Replacing residues in a nanobody against a Micrococcus protein

The target was the Micrococcus "sporulation and spore germination" protein, or possibly one domain of it.

Target sequence: MSPSSSVSPTDEDPMIGHQASPVHVFWVLEGGAGSEGDPLGCGDSLVMSSVQGMDPALTGAERVEAAIEALLAPRDREVGERGLTTALAESDLNLQGVEISGDTVTVHLTGQLTSAGTCDDPRIIGQLEQTALVNAGVSTAHILVDGTPVQDLLSTKD

Starting nanobody, numbered sequentially along the chain: QVQLVETGGGLVQAGGSLRLSCATSGFTSSLDLMGWYRQAPGKERELVASIISDVATNYADSVKGRFTISRDNAKNTISLEMNSLKPDDTAVYYCNIKNLFNKDYDNWGQGTQVTVSS

Structure prediction before any mutation:
């Protein structure tokens, strides 16, 4: 059930920030562009899933933290039974913190980023950025690993 | 391709309330980020509030607890309830729709003036 059915927008509804709200994560459907989700490079797509059972009071940076931890939790490349994958399974990343300022979310990670090839690069970037954006409700994301933008790490990995 | 029309602006005394509405002419998606921005004379445009899906919202610190953004997909509208208005809230308010996957999809309304008298 959505937290807001066909109601008028009122500021007296104290439940907006306290209702059970799905935390969203993005997985990869390899070769799925044009059939499901949003296109990535290499013919892949991002597919959004909801993570159930999250604290209904999660908002802002705490909500993004929960989403990123759920995104990083799988240890295997395959997630679920629908052929979805994560390009983050071989990385050893830990969440250090999240900041939201204006229209920008910044995610601070520590550890080792591993990419299995050039098609993994857009999967990694897409999963991290879109998960952060959608849960923060903002339009710009910066993903840092030990202070270095993830795009920079991927561009120099050889 | 999408038209946005803001309504509800005007002159109000400090402590008063206004409700802004933004009608969209087109399709909206659950992954569209919708928002209100404002620009006061001599200042840069700043985010006031944004919403994606039914539940993920973001507010500028200066408006938290006073403003509420909401989205009505059946009416293709977004709204901003503004309470406890201050003179510093005086600005032109703009409605915006972005798509997080297609960065070229970024649409703005023409703006509506909000003036808060002391």
């Amino acid at each position: 059930m959505s937290p807001s059915s066909s109601v008028s927008p009122t500021d007296e509804d104290p439940m907006i920030g306290h209702q059970a709200s799905p935390v969203h994560v993005f997985w990869v459907l390899e070769g799925g562009a044009g059939s499901e989700g949003d296109p990535l490079g290499c013919g892949d797509s991002l597919v959004m899933s909801s993570v159930q059972g999250m604290d209904p009071a999660l908002t802002g940076a705490e909500r993004v933290e929960a989403a990123i931890e759920a995104l990083l939790a799988p240890r295997d490349r395959e997630v679920g039974e629908r052929g979805l994958t994560t390009a983050l399974a071989e990385s050893d990343l830990n969440l250090q913190g999240v900041e939201i300022s204006g229209d920008t979310v910044t995610v601070h990670l520590t550890g080792q980023l591993t990419s299995a090839g050039t098609c993994d690069d857009p999967r990694i970037i897409g999963q991290l950025e879109q998960t952060a954006l959608v849960n923060a409700g903002v339009s710009t994301a910066h993903i840092l690993v030990d202070g270095t933008p993830v795009q920079d790490l991927l561009s120099t990995k050889d | 391709q999408v038209q946005l029309v803001e309504t509800g602006g005007g002159l109000v005394q400090a402590g008063g309330s206004l409700r802004l509405s933004c009608a969209t002419s087109g399709f909206t998606s659950s992954l569209d980020l919708m928002g209100w921005y404002r620009q006061a004379p001599g200042k840069e445009r700043e985010l006031v509030a944004s919403i994606i899906s039914d539940v993920a919202t973001n507010y500028a610190d200066s408006v938290k607890g006073r403003f509420t953004i909401s989205r009505d997909n059946a009416k293709n509208t977004i709204s901003l309830e503004m309470n406890s208005l201050k003179p510093d809230d005086t600005a032109v308010y703009y409605c915006n729709i972005k798509n997080l996957f297609n960065k070229d999809y970024d649409n703005w309304g023409q703006g509506t003036q909000v003036t808060v008298s002391s």

All structures and binding effects described here were computed predictions, and none was measured.

The first design carried L31R in the binder's CDR1, where Leu31 had rested against Met48 in a strand of the target. The variant was predicted to be the stronger binder and became the running best. Arg31 kept the Met48 contact and formed a salt bridge with the target's Asp38. Arginine probably suited this site because its long stem could lie against methionine while its charged tip reached the carboxylate.

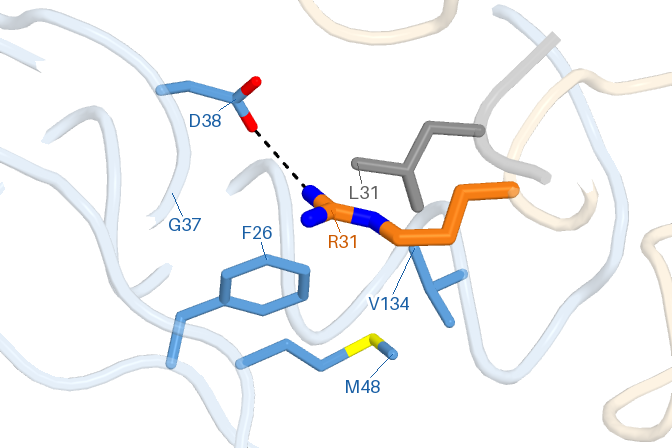
L31R is shown near the target's Asp38 and Met48, with the old side chain gray, the new one orange and target residues blue, as in the other close-ups. The close-ups each come from a single predicted structure, whose polar contacts are dashed; the text counts only contacts that most of the models share.

The next design combined R31L, L33N and I52L. In the binder, Arg31 had engaged the target's Asp38 and Met48, Leu33 had covered its Gly137 to Ser139 loop, and Ile52 had met its Val134. These replacements left a far weaker predicted binder, with no reliable docking arrangement. Since Leu31 had been tolerated at the start, the changes at 33 and 52 probably contributed, although their effects could not be separated.

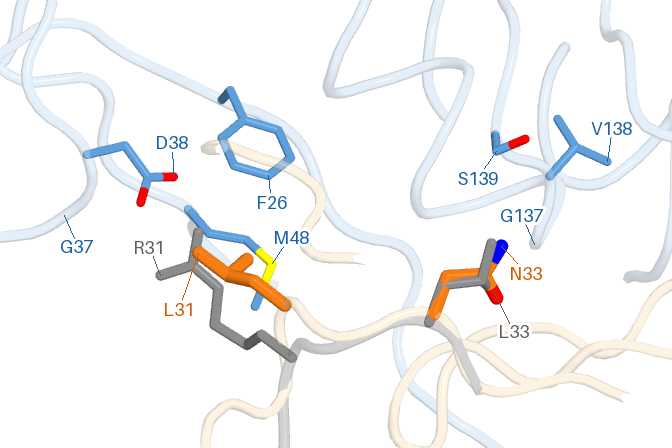
R31L and L33N are laid onto the earlier pose, near the target's Asp38, Met48 and Gly137 to Ser139.

F101G removed a CDR3 ring that had touched the target's Asp38, Pro39, Leu40, Leu46 and Gln130. Carrying it, the binder was expected to be about as strong as the running best, which was retained. Gly101 only grazed Asp38. Elsewhere, the binder's Arg31 gained a hydrogen bond to Gln130 and its Val55 lost touch with the target's Val134. Despite its broad contact, the ring apparently contributed little on balance.

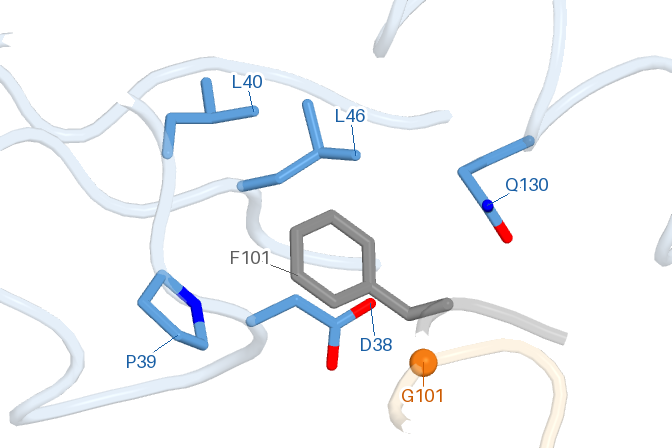
F101G is shown beside the target's Asp38, Pro39, Leu40, Leu46 and Gln130.

The L33F variant was built from the running best, enlarging the CDR1 residue that lay over the target's Gly137, Val138 and Ser139. It was predicted to be neither stronger nor weaker and was set aside. Phe33 still touched Val138 and Ser139, while the binder's Asn58 traded its contacts with the target's Gly102 and Val138 for one with Gly137. The loop seemed to accept either hydrophobic side chain.

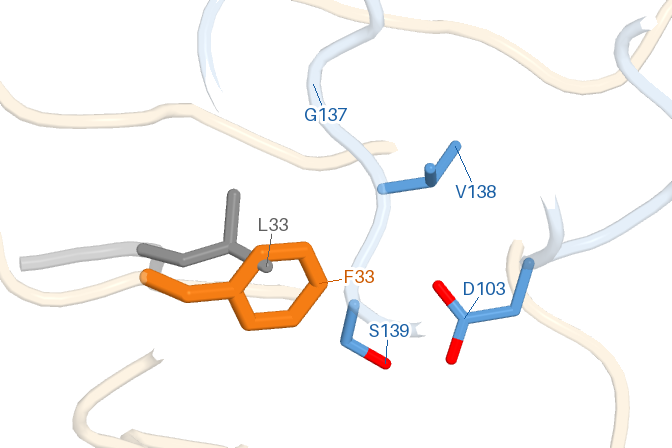
L33F is shown with the target's Asp103, Gly137, Val138 and Ser139.

In CDR2, A56W put tryptophan where a small alanine had touched Asn135 in a target helix. This left the binder weaker in the prediction. Trp56 reached the target's Ser21, Pro22 and Arg63 and hydrogen-bonded to the Pro22 backbone. However, the binder's Asp54 and Val55 lost backbone hydrogen bonds to Ser21 and Arg63, respectively, and Val55 left the target's His24. The large ring probably made its contacts by displacing its neighbors.

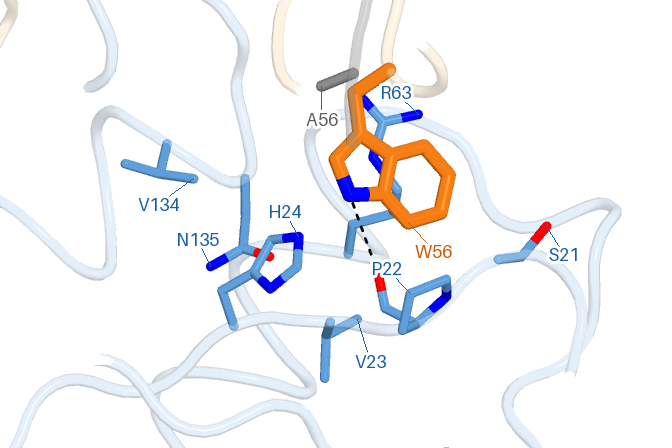
A56W is shown among the target's Ser21, Pro22, Arg63 and Asn135.

L100W changed a CDR3 leucine that had nestled against the target's Leu133, Val134 and Ser139 while its backbone hydrogen-bonded to Gln130. With tryptophan there, the binder was expected to be much weaker than the running best. No dependable complex emerged, so the cause could only be inferred: a site that fitted leucine against the helix may have had no room for a rigid double ring.

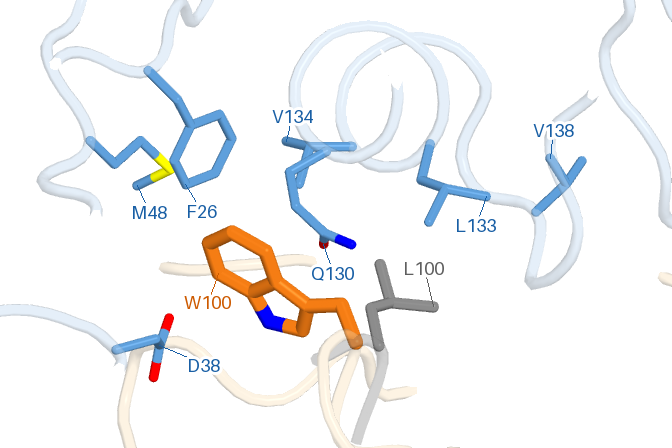
L100W is shown near the target's Gln130, Leu133 and Val134.

Another design joined R31L, A56R and F101L. The binder's Arg31 had paired with the target's Asp38, Ala56 had touched Asn135, and Phe101 had spanned Asp38, Leu46 and nearby residues. The variant was predicted to be by far the weaker binder and could not be placed with confidence. Losing the salt bridge while bringing a positive charge near the target's Arg63 was a plausible cause, but no replacement was isolated.

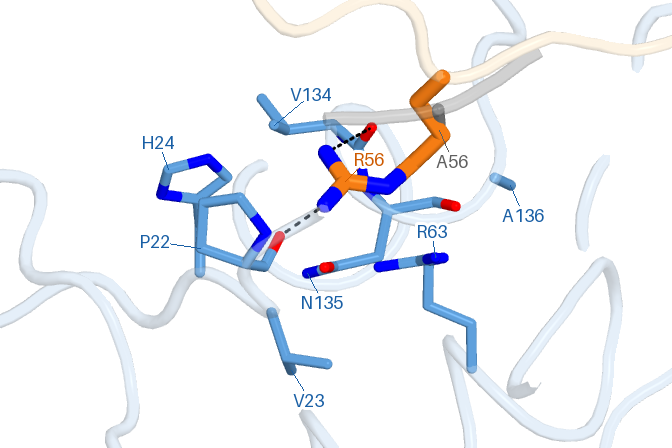
A56R is shown near the target's His24, Arg63 and Asn135.

L33R introduced a charge where the binder's leucine had covered the target's Gly137 to Ser139 loop. It left a weaker predicted binder, even though Arg33 formed a salt bridge with the target's Asp103 and a hydrogen bond to the Gly137 backbone. CDR2 found new contacts through Thr57 and Asn58, but lost the backbone bonds from Asp54 to the target's Ser21 and from Val55 to its Arg63. The new polar pairings probably did not repay this disturbance and the loss of hydrophobic cover.

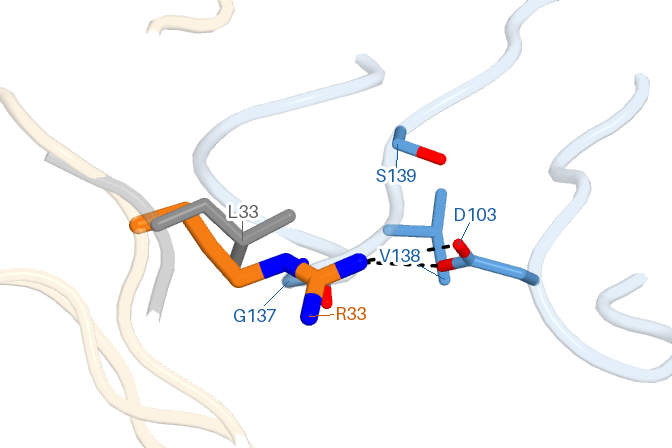
L33R is shown with the target's Asp103 and Gly137 to Ser139.

S50L replaced a CDR2 serine that had hydrogen-bonded to the backbone of the target's Gly137. Carrying leucine, the binder was expected to be far weaker than the running best, and its position on the target became uncertain. Leucine's side chain could not supply that bond and probably crowded a close approach to the loop.

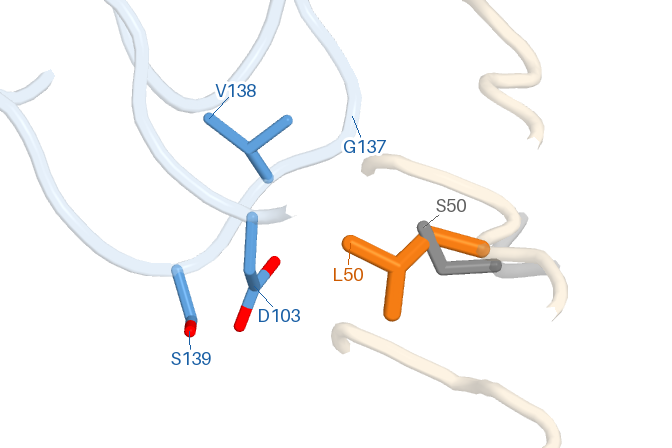
S50L is laid onto the earlier pose, beside the target's Asp103 and Gly137 to Ser139.

L33Q, L100P and F101Y were then built together into the running best. The binder's Leu33 had covered the target's Gly137 loop, Leu100 had bonded to Gln130 and touched Leu133, and Phe101 had lain against Asp38 and Leu46. The predicted binding was much weaker, with no trustworthy pose. Proline lacks a backbone amide hydrogen and restricts loop shape, and glutamine is more polar than leucine, but the loss could not be assigned to any one replacement.

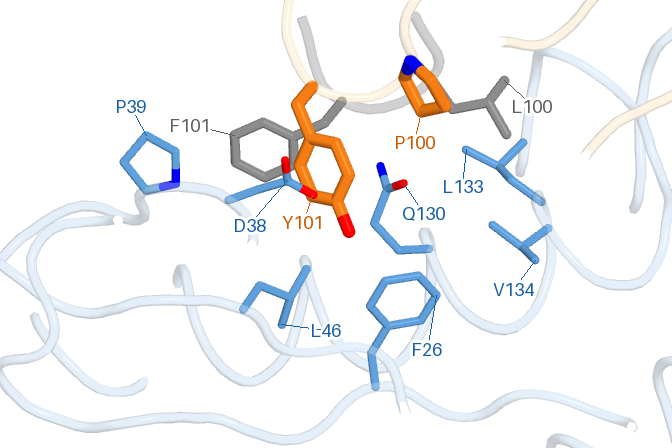
F101Y and L100P are laid onto the earlier pose, near the target's Asp38, Leu46, Gln130 and Leu133.

R31N put a short, neutral amide in place of the binder arginine that had engaged the target's Asp38 and Met48. It left the binder weaker by prediction. Asn31 hydrogen-bonded to Asp38 but no longer reached Met48, and CDR2 lost links to the target's Ser21, His24 and Arg63. Leucine and asparagine each seemed to supply only part of what arginine offered here.

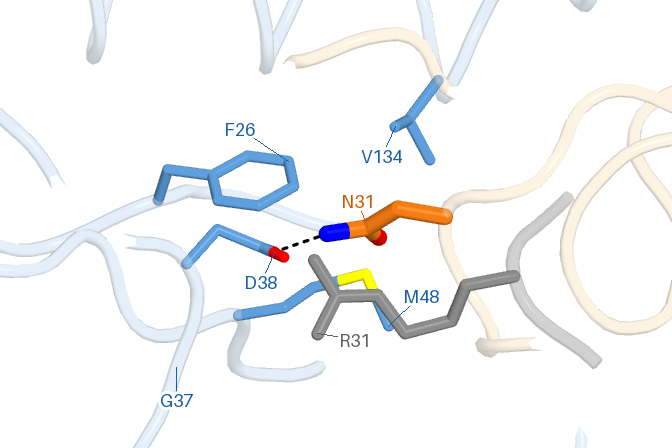
R31N is shown near the target's Phe26, Asp38 and Met48.

V55I lengthened a CDR2 valine that had touched the target's His24 and Val134 and made backbone hydrogen bonds to Ser21 and Arg63. Carrying it, the binder was predicted to be stronger, and this design became the running best. Ile55 gave up the Ser21 bond, kept the other contacts and also reached the target's Met48. The extra carbon probably filled nonpolar space between the target's strands and helix.

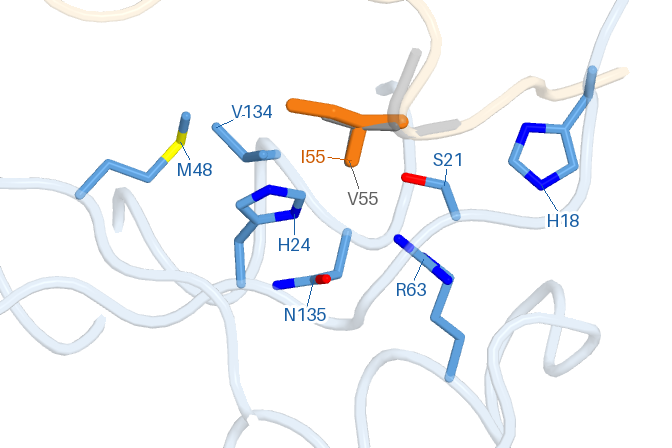
V55I is shown among the target's His24, Met48, Arg63 and Val134.

The N102R variant altered a CDR3 asparagine that had made no persistent contact with the target. It was computed to be neither stronger nor weaker and was not kept. Arg102 also found no steady partner, which probably explained the indifference, although the binder's Lys103 lost a hydrogen bond to the backbone of the target's Ser139.

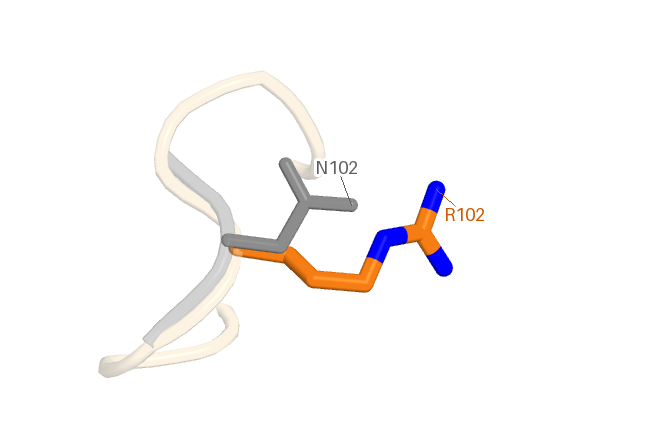
N102R is shown, with no target residue close enough to be drawn.

I51V shortened a CDR2 residue that likewise had no lasting contact with the target. It left an about equally good binder in the prediction, and Ile51 was retained. Val51 stayed out of the interface, and a new contact between the binder's Tyr59 and the target's Ile16 brought no evident benefit.

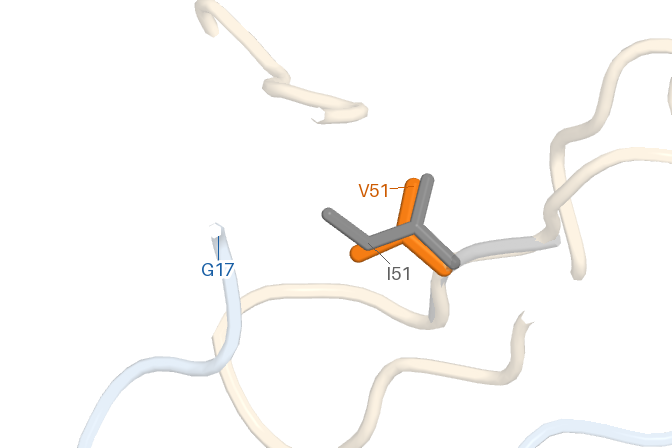
I51V is shown with the target's Gly17.

The next design combined S53P, A56V and F101L. The binder's Ser53 had lacked a steady partner, Ala56 had touched the target's Asn135, and Phe101 had spread across Asp38, Pro39, Leu40, Leu46 and Gln130. With these replacements the binder was expected to be stronger, and all were carried into the running best. Val56 met the target's Arg63 and Gly137, Leu101 kept Asp38 and Gln130, and the binder's Asn58 moved its hydrogen bond from the target's Gly102 backbone to that of Gly137. Pro53 made no steady contact but may have stiffened CDR2. The credit belonged to the combination.

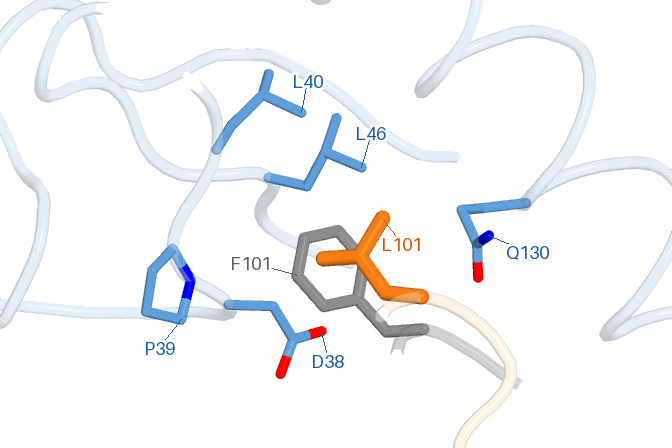
F101L is shown beside the target's Asp38, Pro39, Leu40, Leu46 and Gln130.

V56L, N58V and L100S were built into this running best. The binder's Val56 had touched the target's Arg63 and Gly137, Asn58 had bonded to the Gly137 backbone, and Leu100 had engaged Gln130, Leu133 and Ser139. The variant was predicted to be far weaker, and its pose shifted. Leu56 met the target's Asn135, Val58 only brushed Ala136 and Gly137, and Ser100 hydrogen-bonded to Gln130 without leucine's packing. Losing both polar and hydrophobic anchors probably mattered, though their shares were unknown.

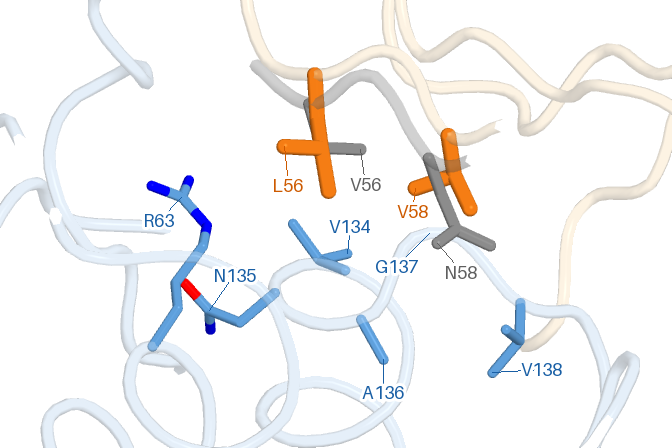
V56L and N58V are shown near the target's Arg63 and Val134 to Val138.

V56Y placed an aromatic ring where the binder's valine had met the target's Arg63 and Gly137. It left a weaker predicted binder. Tyr56 kept those partners and added Asn135 and Ala136, but the binder's Ile55 lost the target's His24 and its backbone bond to Arg63, while Arg31 lost Met48. As with tryptophan, bulk here seemed to unseat more useful contacts.

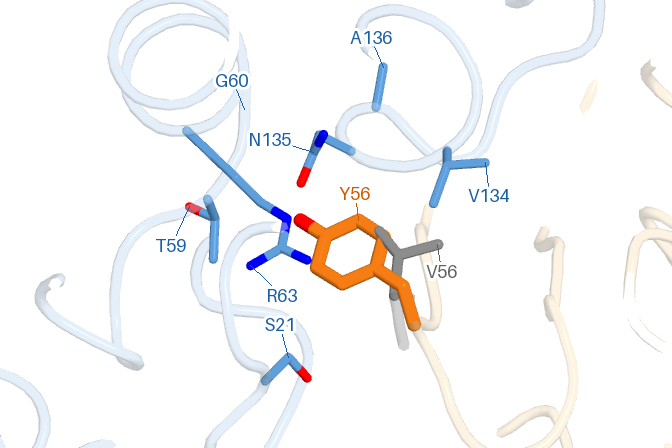
V56Y is shown near the target's Arg63, Val134, Asn135 and Ala136.

L101S put a small polar residue where the binder's leucine had touched the target's Asp38 and Gln130. Carrying it, the binder was expected to be no different in strength from the running best, and leucine stayed. Ser101 hydrogen-bonded to both partners, perhaps offsetting the lost packing. Like the glycine design, it suggested a tolerant position.

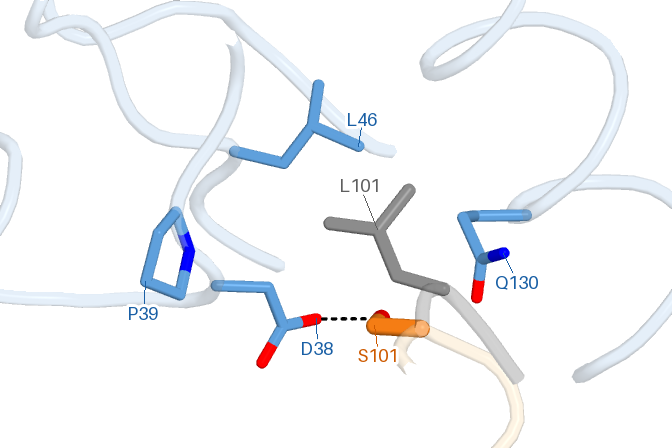
L101S is shown with the target's Asp38, Pro39, Leu46 and Gln130.

The best design overall carried L31R, S53P, V55I, A56V and F101L. Its interface was modelled with confidence, and it was predicted to bind far better than the starting nanobody.

Final sequence: QVQLVETGGGLVQAGGSLRLSCATSGFTSSRDLMGWYRQAPGKERELVASIIPDIVTNYADSVKGRFTISRDNAKNTISLEMNSLKPDDTAVYYCNIKNLLNKDYDNWGQGTQVTVSS

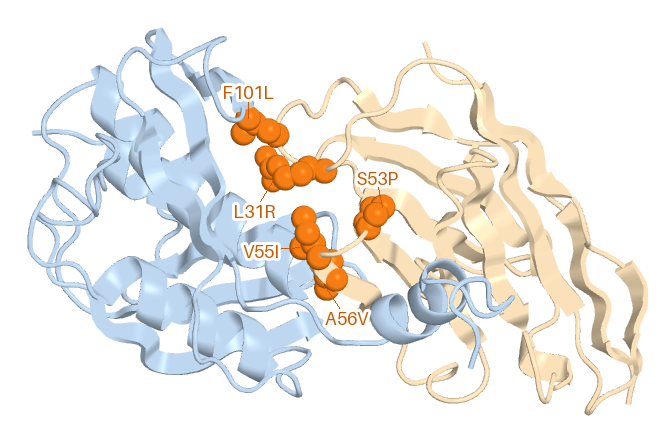
The final complex is shown with the target pale blue, the binder pale orange and the side chains that differ from the start as orange spheres.

The predictions favored a long, positive side chain at binder position 31 to reach the target's Asp38 and Met48, isoleucine at 55 against His24 and Met48, and a compact residue at 56 beside Arg63. Along the target's Gly137 loop they favored leucine or phenylalanine at binder position 33 and a small hydrogen-bonding serine at 50. Leucine at 100 suited the helix bearing the target's Gln130 and Leu133. The binder's Ile52 and Asn58 also supported the interface but were changed only in combinations, while its Tyr37, Leu47 and Lys98 made contacts that were never tested.

Binder positions 51, 101 and 102 tolerated the single replacements tried. The predictions disfavored large rings at 56, tryptophan at 100, leucine at 50, arginine at 33 and asparagine at 31. In general, they favored new contacts that left the CDR2 backbone bonded to the target's Arg63 through position 55, and counted against added bulk or charge that disturbed this hold.